Binder edits against a PD(D/E)XK endonuclease domain-containing protein

The target was a PD(D/E)XK endonuclease domain-containing protein.

Target sequence: MAHETAKVGAVSEQLAVAILMANGWDVNIPVAVEAYDLIAEDPEDKRLKRIQVKTVKVRKDAGNKGQLVIKGVKSSGKVYTEDEAHYLAGLYGTYLFLVPNTGQTEYAAKDATQACKKWRTLTLDKRN

Starting binder: MKELLKRMITEFERLRREGVSKEEALDAFYSFLREAVSLYESGNGISSEEFRIHVQYLISQLAEFRGKKSSLPEFELEEYLNQ

Structure prediction before any mutation:
Amino acid sequence: MAHETAKVGAVSEQLAVAILMANGWDVNIPVAVEAYDLIAEDPEDKRLKRIQVKTVKVRKDAGNKGQLVIKGVKSSGKVYTEDEAHYLAGLYGTYLFLVPNTGQTEYAAKDATQACKKWRTLTLDKRN
Amino acid sequence: MKELLKRMITEFERLRREGVSKEEALDAFYSFLREAVSLYESGNGISSEEFRIHVQYLISQLAEFRGKKSSLPEFELEEYLNQ
Repeated sequence: MAHETAKVGAVSEQLAVAILMANGWDVNIPVAVEAYDLIAEDPEDKRLKRIQVKTVKVRKDAGNKGQLVIKGVKSSGKVYTEDEAHYLAGLYGTYLFLVPNTGQTEYAAKDATQACKKWRTLTLDKRN
Repeated sequence: MKELLKRMITEFERLRREGVSKEEALDAFYSFLREAVSLYESGNGISSEEFRIHVQYLISQLAEFRGKKSSLPEFELEEYLNQ
């Protein structure tokens, strides 16, 4: 049970790193640690960004069914402050939503179409 | 299913031996990554653990072409290939 959950999290982080690299980000991965806390150079401004990878959650409650949610909290329940992360990177299939961290406990979009409009979105469809 | 990983290993060993550009290595990375995603999403191709190994391998190979350290644990790769 626990190791299956950990494997799922590791798959999400690995895929997010791959999507970042495919989109021109220069990702720095610590050699000895499977970190979920990335530092990568953004190709748009050439600045280093601290990125926290999250799996997008899809709400199932009747009032918000289908809503995409990215959690902005640490395991402690405290928010990532703006100094701790520039982006929360929400993985949804092979889409990676780069959500600017504003210190909120969660970030939401009505559906994937709204998410793509709201947030900088990286995909594996790199060819233009 | 181990066939895809074996193809990746063979191709990246060739690319390193031939000294190809970072752009050519990125093209191979893209092609293999899309293939791995396709197998994973099919639900009958590879498991999530197998997918992780494939993606981790690809990341390590592209990192090496960019002059960075590889972090892929050789034990996990050997274990998978020997199944």

Nothing was measured at the bench; all structures and effects on binding were computed.

The first mutant, L62R, changed a leucine in binder helix 3 whose contacts were unknown, since the starting design could not be placed reliably on the target. Predicted engagement of the target waned. The mutant had no dependable placement either, so contacts could not explain the loss, and the start remained the running best.

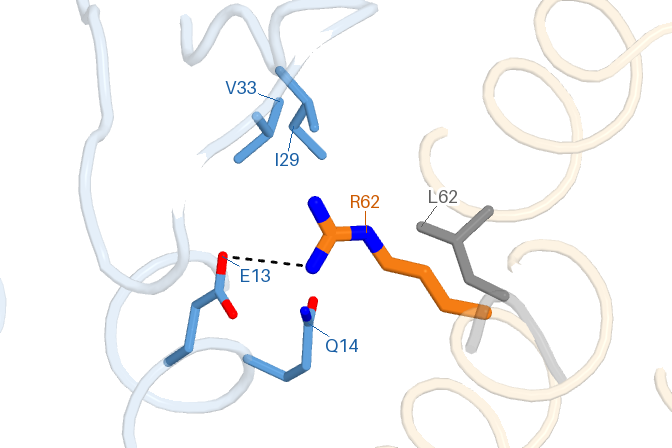
L62R near target Glu13, Gln14, Ile29 and Val33, with the old binder overlaid on the new pose, the old side chain gray, the new one orange and target residues blue. Each close-up shows one of several predicted models, with close polar atoms joined by dashes; some don't hold up in repeat predictions, and the text doesn't count them.

I59V shortened Ile59, also in helix 3 and without known partners. What it did, basically, was leave predicted binding about as it was. The pose stayed uncertain, and the edit was not kept.

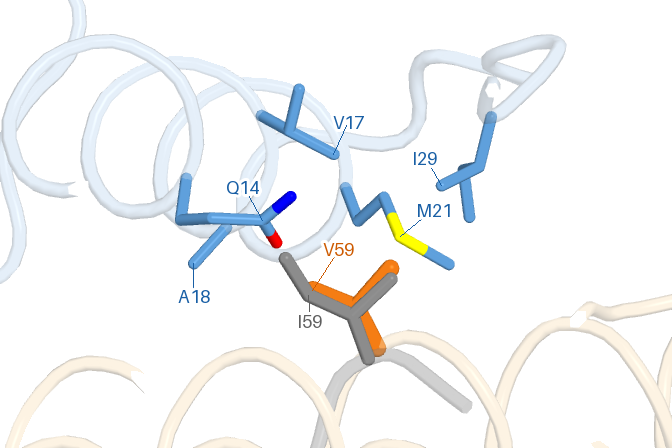
I59V with target Gln14, Val17, Ala18 and Met21.

I59W put a large aromatic ring at the same position. With it swapped in, the binder ended up weaker in the model. Excess bulk was a possible cause, though no trustworthy pose showed it. Ile59 stayed.

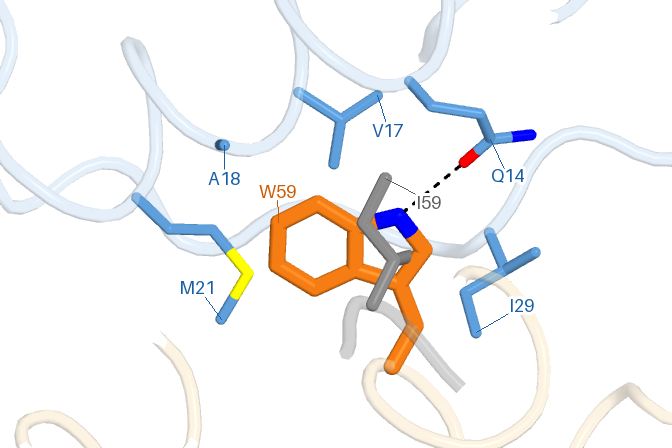
I59W with target Gln14, Val17, Ala18 and Met21.

K68M removed the charge of Lys68, a binder loop residue with no assignable contacts. Modelled engagement persisted essentially unchanged. The binder still lacked a settled position, so the result said little about this residue, and the edit was dropped.

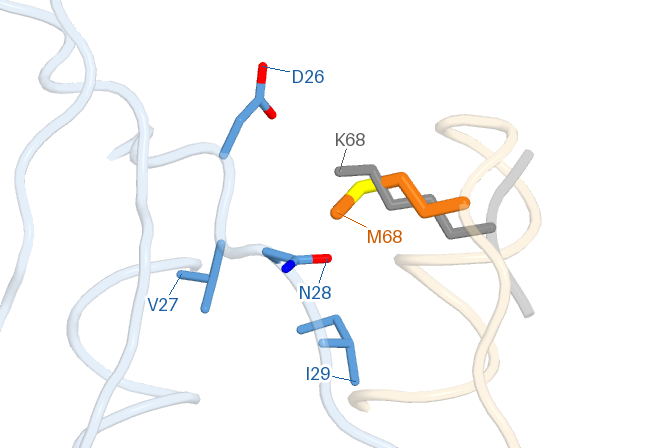
K68M beside target Asp26, Val27, Asn28 and Ile29.

R52L replaced Arg52 in helix 3, whose partners were likewise undefined. The edit boosted predicted binding. The binder now took a definite pose, with Leu52 resting against Ala10, Val11 and Gln14 on a target helix. That largely nonpolar patch probably suited leucine better than a long, charged side chain. This mutant became the running best.

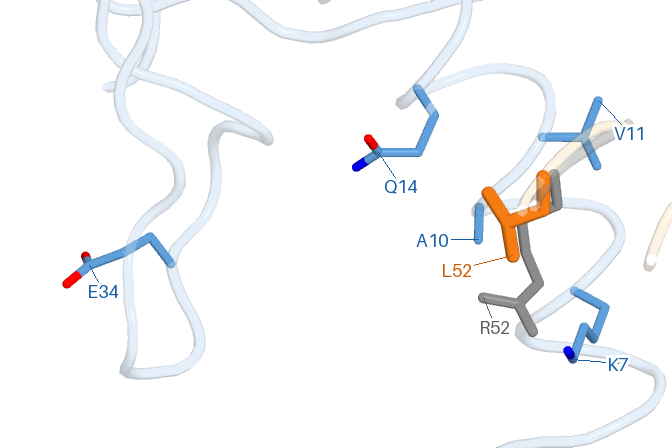
R52L among target Lys7, Ala10, Val11 and Gln14.

F29H altered Phe29 in binder helix 2, which lay against target Ala18, Met21 and Ala22. With histidine swapped in, the design came out a weaker predicted binder. It could no longer be placed with confidence, perhaps because a smaller, more polar ring covered this hydrophobic patch poorly. Phe29 was retained.

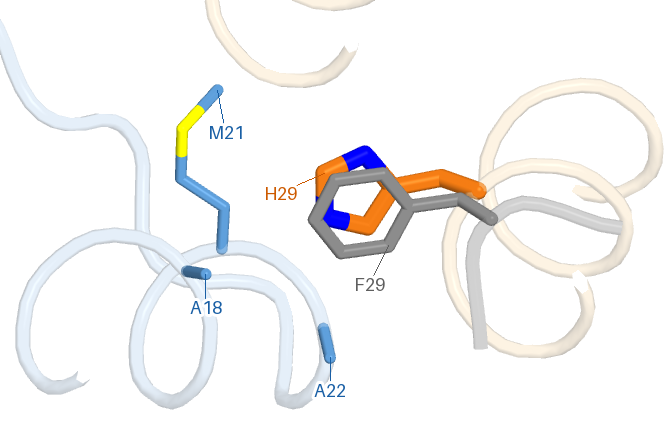
F29H facing target Ala18, Met21 and Ala22.

F29W enlarged the same ring over target Ala18, Met21 and Ala22. Computed engagement waned, and the pose again became uncertain. Together with the histidine result, this suggested that the site preferred both the size and the nonpolar character of phenylalanine, which stayed.

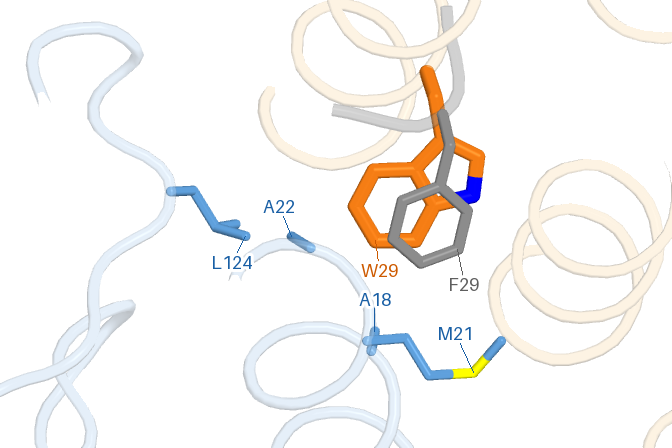
F29W facing target Ala18, Met21, Ala22 and Leu124.

D27N neutralized Asp27 in helix 2, which grazed target Lys126. Basically, it left predicted binding where it was. Asn27 brushed target Arg127 and Asn128, while binder Val37 lost contact with target Thr94. The charge seemed to matter little at this loose edge, and the edit was not carried forward.

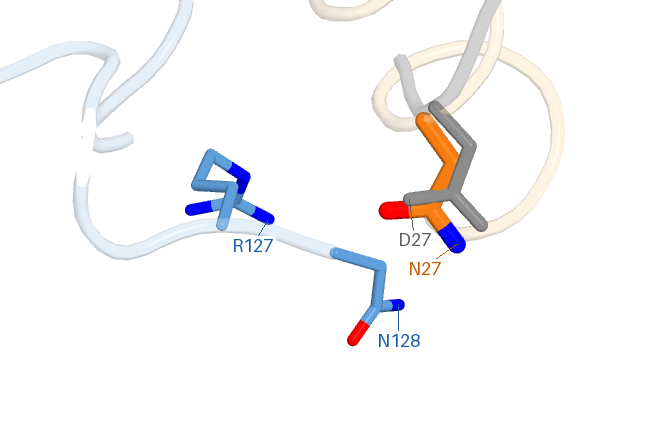
D27N near target Arg127 and Asn128.

A63Q lengthened Ala63 in helix 3, which only just reached target Met21. With glutamine in place, the binder ended up far stronger in the prediction. Gln63 lay against Met21 and hydrogen bonded to the backbone of target Val27, and binder Leu26 gained contact with target Arg127. The longer side chain probably filled a gap while its amide anchored the helix to the target loop. R52L+A63Q became the running best.

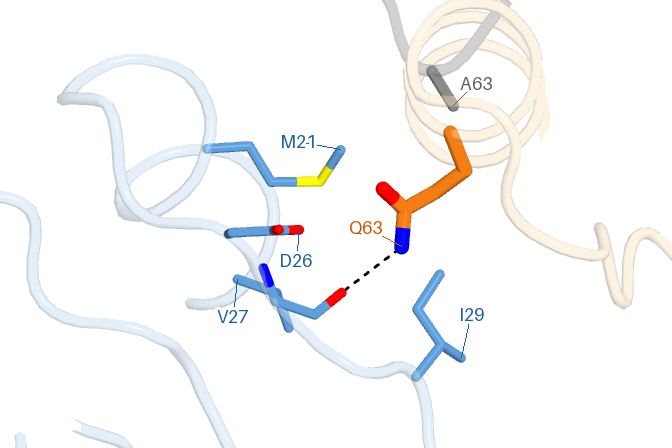
A63Q with target Met21, Asp26, Val27 and Ile29.

L52K put a positive charge where binder Leu52 covered target Ala10, Val11 and Gln14. Predicted engagement fell sharply. Lys52 made only glancing contact with Ala10 and Gln14 and none with Val11. As with the original arginine, a charged group that prefers water seemed ill suited to this patch. Leu52 was kept.

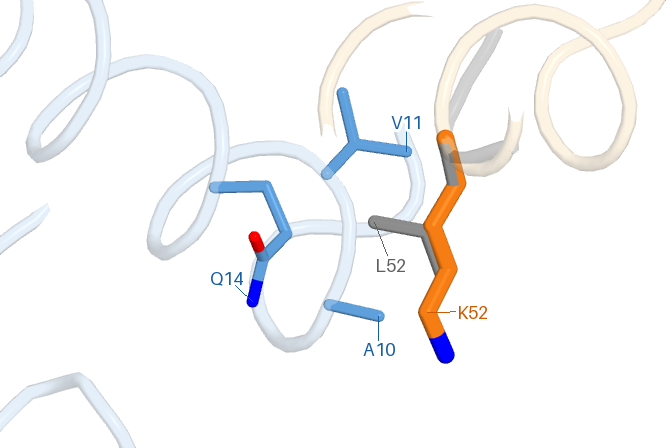
L52K opposite target Ala10, Val11 and Gln14.

V55L extended Val55 in helix 3, which sat against target Gln14. What the edit did was boost modelled binding. Leu55 held on to Gln14 and also reached target Leu15, so the extra carbon likely buried more hydrophobic surface. Leucine's greater preference for helices may have helped too. R52L+V55L+A63Q became the running best.

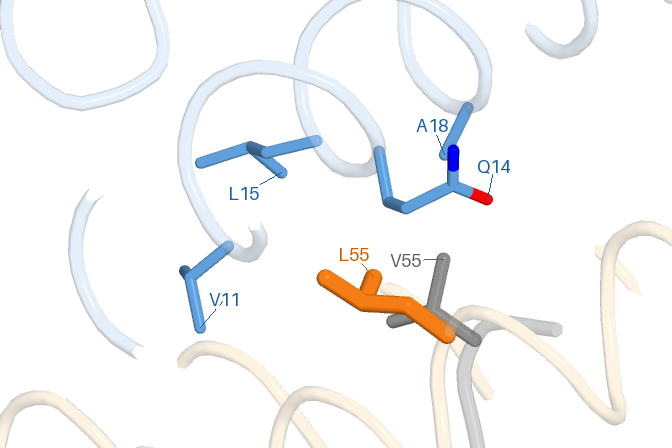
V55L with target Val11, Gln14, Leu15 and Ala18.

L33F introduced a ring at Leu33 in helix 2, which contacted target Ala18 and Leu124. The swap gave a weaker predicted binder. Phe33 kept both partners and added target Leu15, Ile19 and Ala22, while binder Tyr30 lost its packing against target Lys126 and gained a hydrogen bond to the backbone of target Arg127. The ring may have crowded the site and shifted its neighbors, despite touching more of the target. Leu33 stayed.

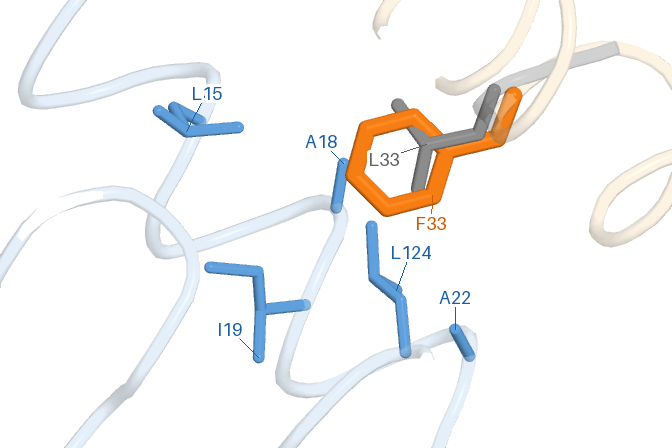
L33F among target Leu15, Ala18, Ile19, Ala22 and Leu124.

S48D added a negative charge at Ser48 in helix 3, which lightly touched target Val11. Computed engagement persisted about unchanged. Asp48 sat near the similarly charged target Glu4, and binder Tyr30 stopped packing against target Lys126. Water may have softened the repulsion at this edge. The edit was set aside.

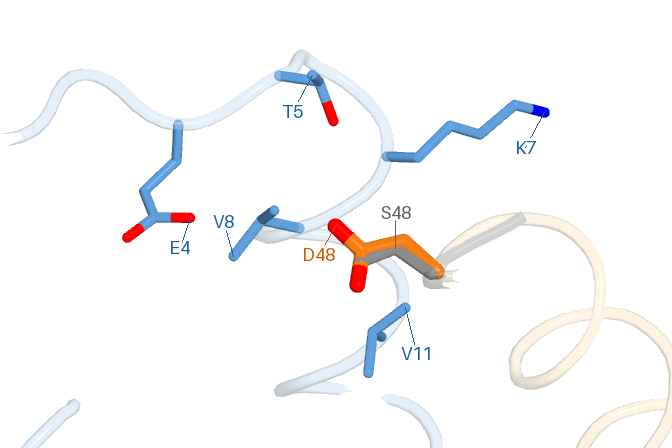
S48D near target Glu4, Lys7, Val8 and Val11.

E76K reversed the charge of Glu76 in binder helix 4, which had no lasting contact with the target. It basically left expected binding as it was. Lys76 found no regular partner either, consistent with a position outside the interface, and was not adopted.

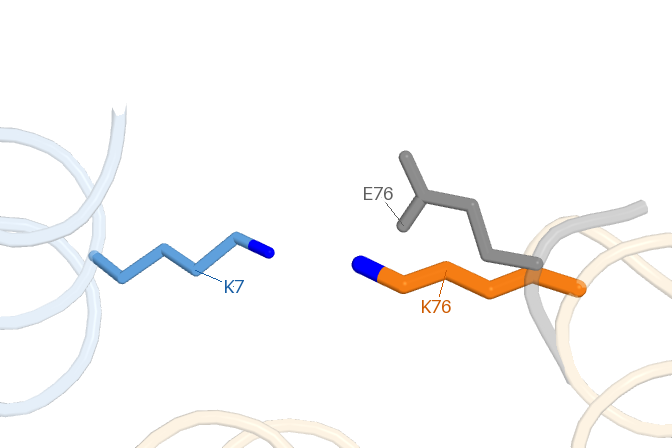
E76K with target Lys7.

Y40R replaced Tyr40 in helix 2, which skimmed target Val11. With arginine swapped in, the design was predicted to bind much like the running best. Arg40 made no persistent contact, suggesting that the tyrosine had contributed little. The running best stood.

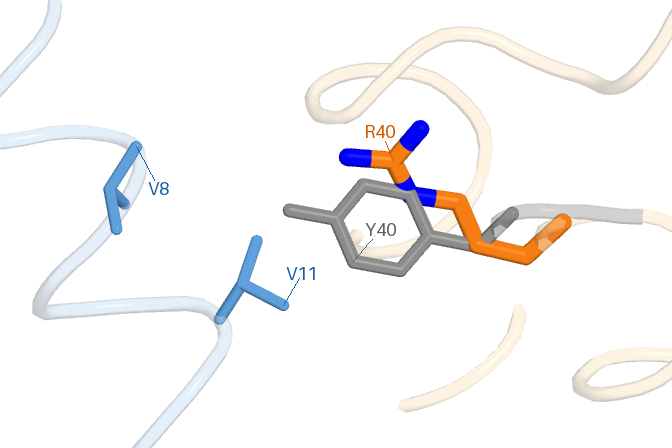
Y40R near target Val8 and Val11.

K68T shortened the binder's loop residue Lys68, which in the running best formed a salt bridge with target Asp26 and a hydrogen bond to target Asn28. Modelled engagement waned. Thr68 held neither interaction, and binder Gln63 lost its packing against target Met21. Threonine presumably lacked the necessary reach and charge; K68M may have been tolerated earlier because that binder had no settled pose to disturb. Lys68 was retained.

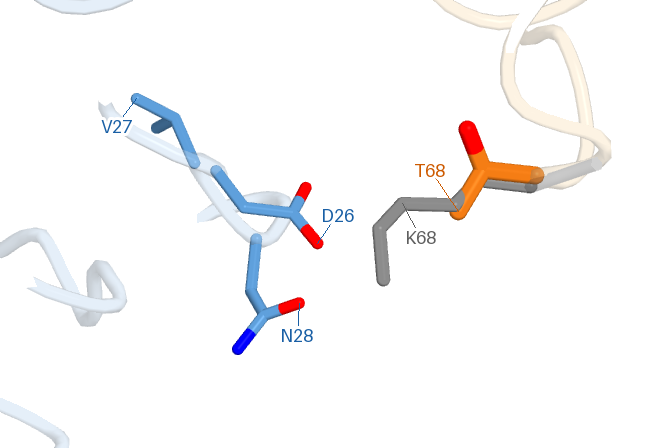
K68T beside target Asp26, Val27 and Asn28.

E41I placed a hydrophobic side chain at Glu41 in helix 2, which had marginal contact with target Thr94. In effect, it left predicted binding the same. Ile41 did not consistently reach the target and apparently had nothing to bury itself against. The edit was dropped.

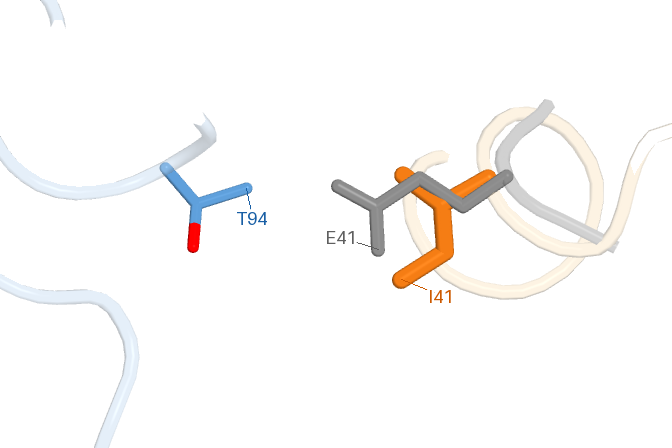
E41I near target Thr94.

I59L moved the side-chain branch of binder Ile59, now seated among target Gln14, Val17, Ala18 and Met21. With leucine there, the binder ended up far weaker in the model. Leu59 traded Met21 for target Ile29, and hydrogen bonds disappeared from binder Arg34 to the target Leu124 backbone and from binder Lys68 to target Asn28. The altered shape probably shifted the whole binder. Valine, which branches next to the backbone as isoleucine does, had been tolerated and tryptophan had not, which fitted this reading, although both were tried without a reliable pose. Ile59 stayed.

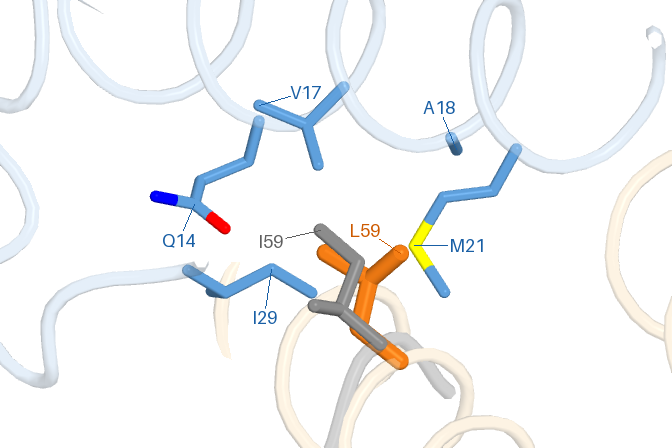
I59L among target Gln14, Val17, Ala18, Met21 and Ile29.

L52F put an aromatic ring where binder Leu52 met target Ala10, Val11 and Gln14. Predicted engagement persisted much as before. Phe52 covered the same residues, suggesting that this patch needed a hydrophobic partner but gained nothing from added bulk. The edit was not kept.

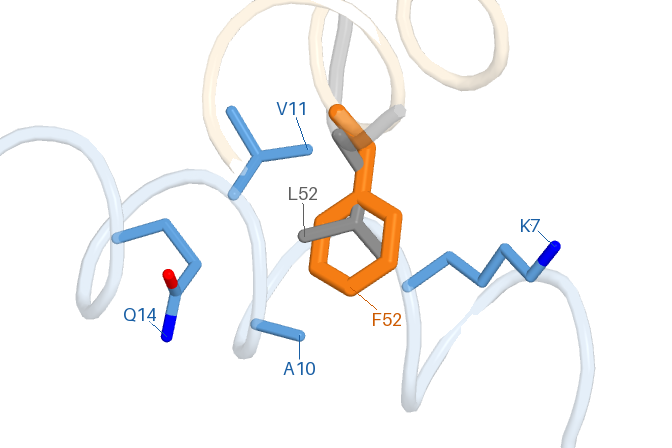
L52F with target Lys7, Ala10, Val11 and Gln14.

The best design overall was R52L+V55L+A63Q, which had a confidently modelled interface and was predicted to bind far better than the start.

Final binder: MKELLKRMITEFERLRREGVSKEEALDAFYSFLREAVSLYESGNGISSEEFLIHLQYLISQLQEFRGKKSSLPEFELEEYLNQ

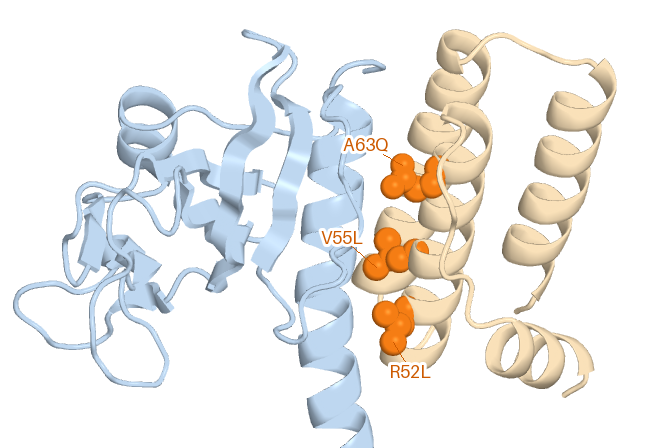
The final complex, with the target pale blue, the binder pale orange and the side chains changed by R52L+V55L+A63Q as orange spheres.

The predictions favored a binder that laid closely fitting hydrophobic side chains from helices 2 and 3 along the target helix from Ala10 to Ala22. On the binder, that meant leucine or phenylalanine at 52, leucine at 55 to reach target Leu15, isoleucine at 59 against target Val17, Ala18 and Met21, phenylalanine at 29 and leucine at 33. Binder Tyr30, Phe51, Gln56 and Leu62 were among the other residues packed at the interface, but were never varied.

Beside this core, the predictions favored long polar side chains that reached the target loop: binder Gln63 for the backbone of target Val27, and binder Lys68 for target Asp26 and Asn28. Untested hydrogen bonds also ran from binder Arg66 to the target Trp25 backbone, and from binder Tyr30 and Arg34 to the backbone around target Leu124.

Predicted binding suffered from positive charge at binder position 52, histidine or tryptophan at 29, phenylalanine at 33, leucine or tryptophan at 59, threonine at 68 and, in the starting design, arginine at 62. The edits tried at peripheral binder positions 27, 40, 41, 48 and 76 made little difference.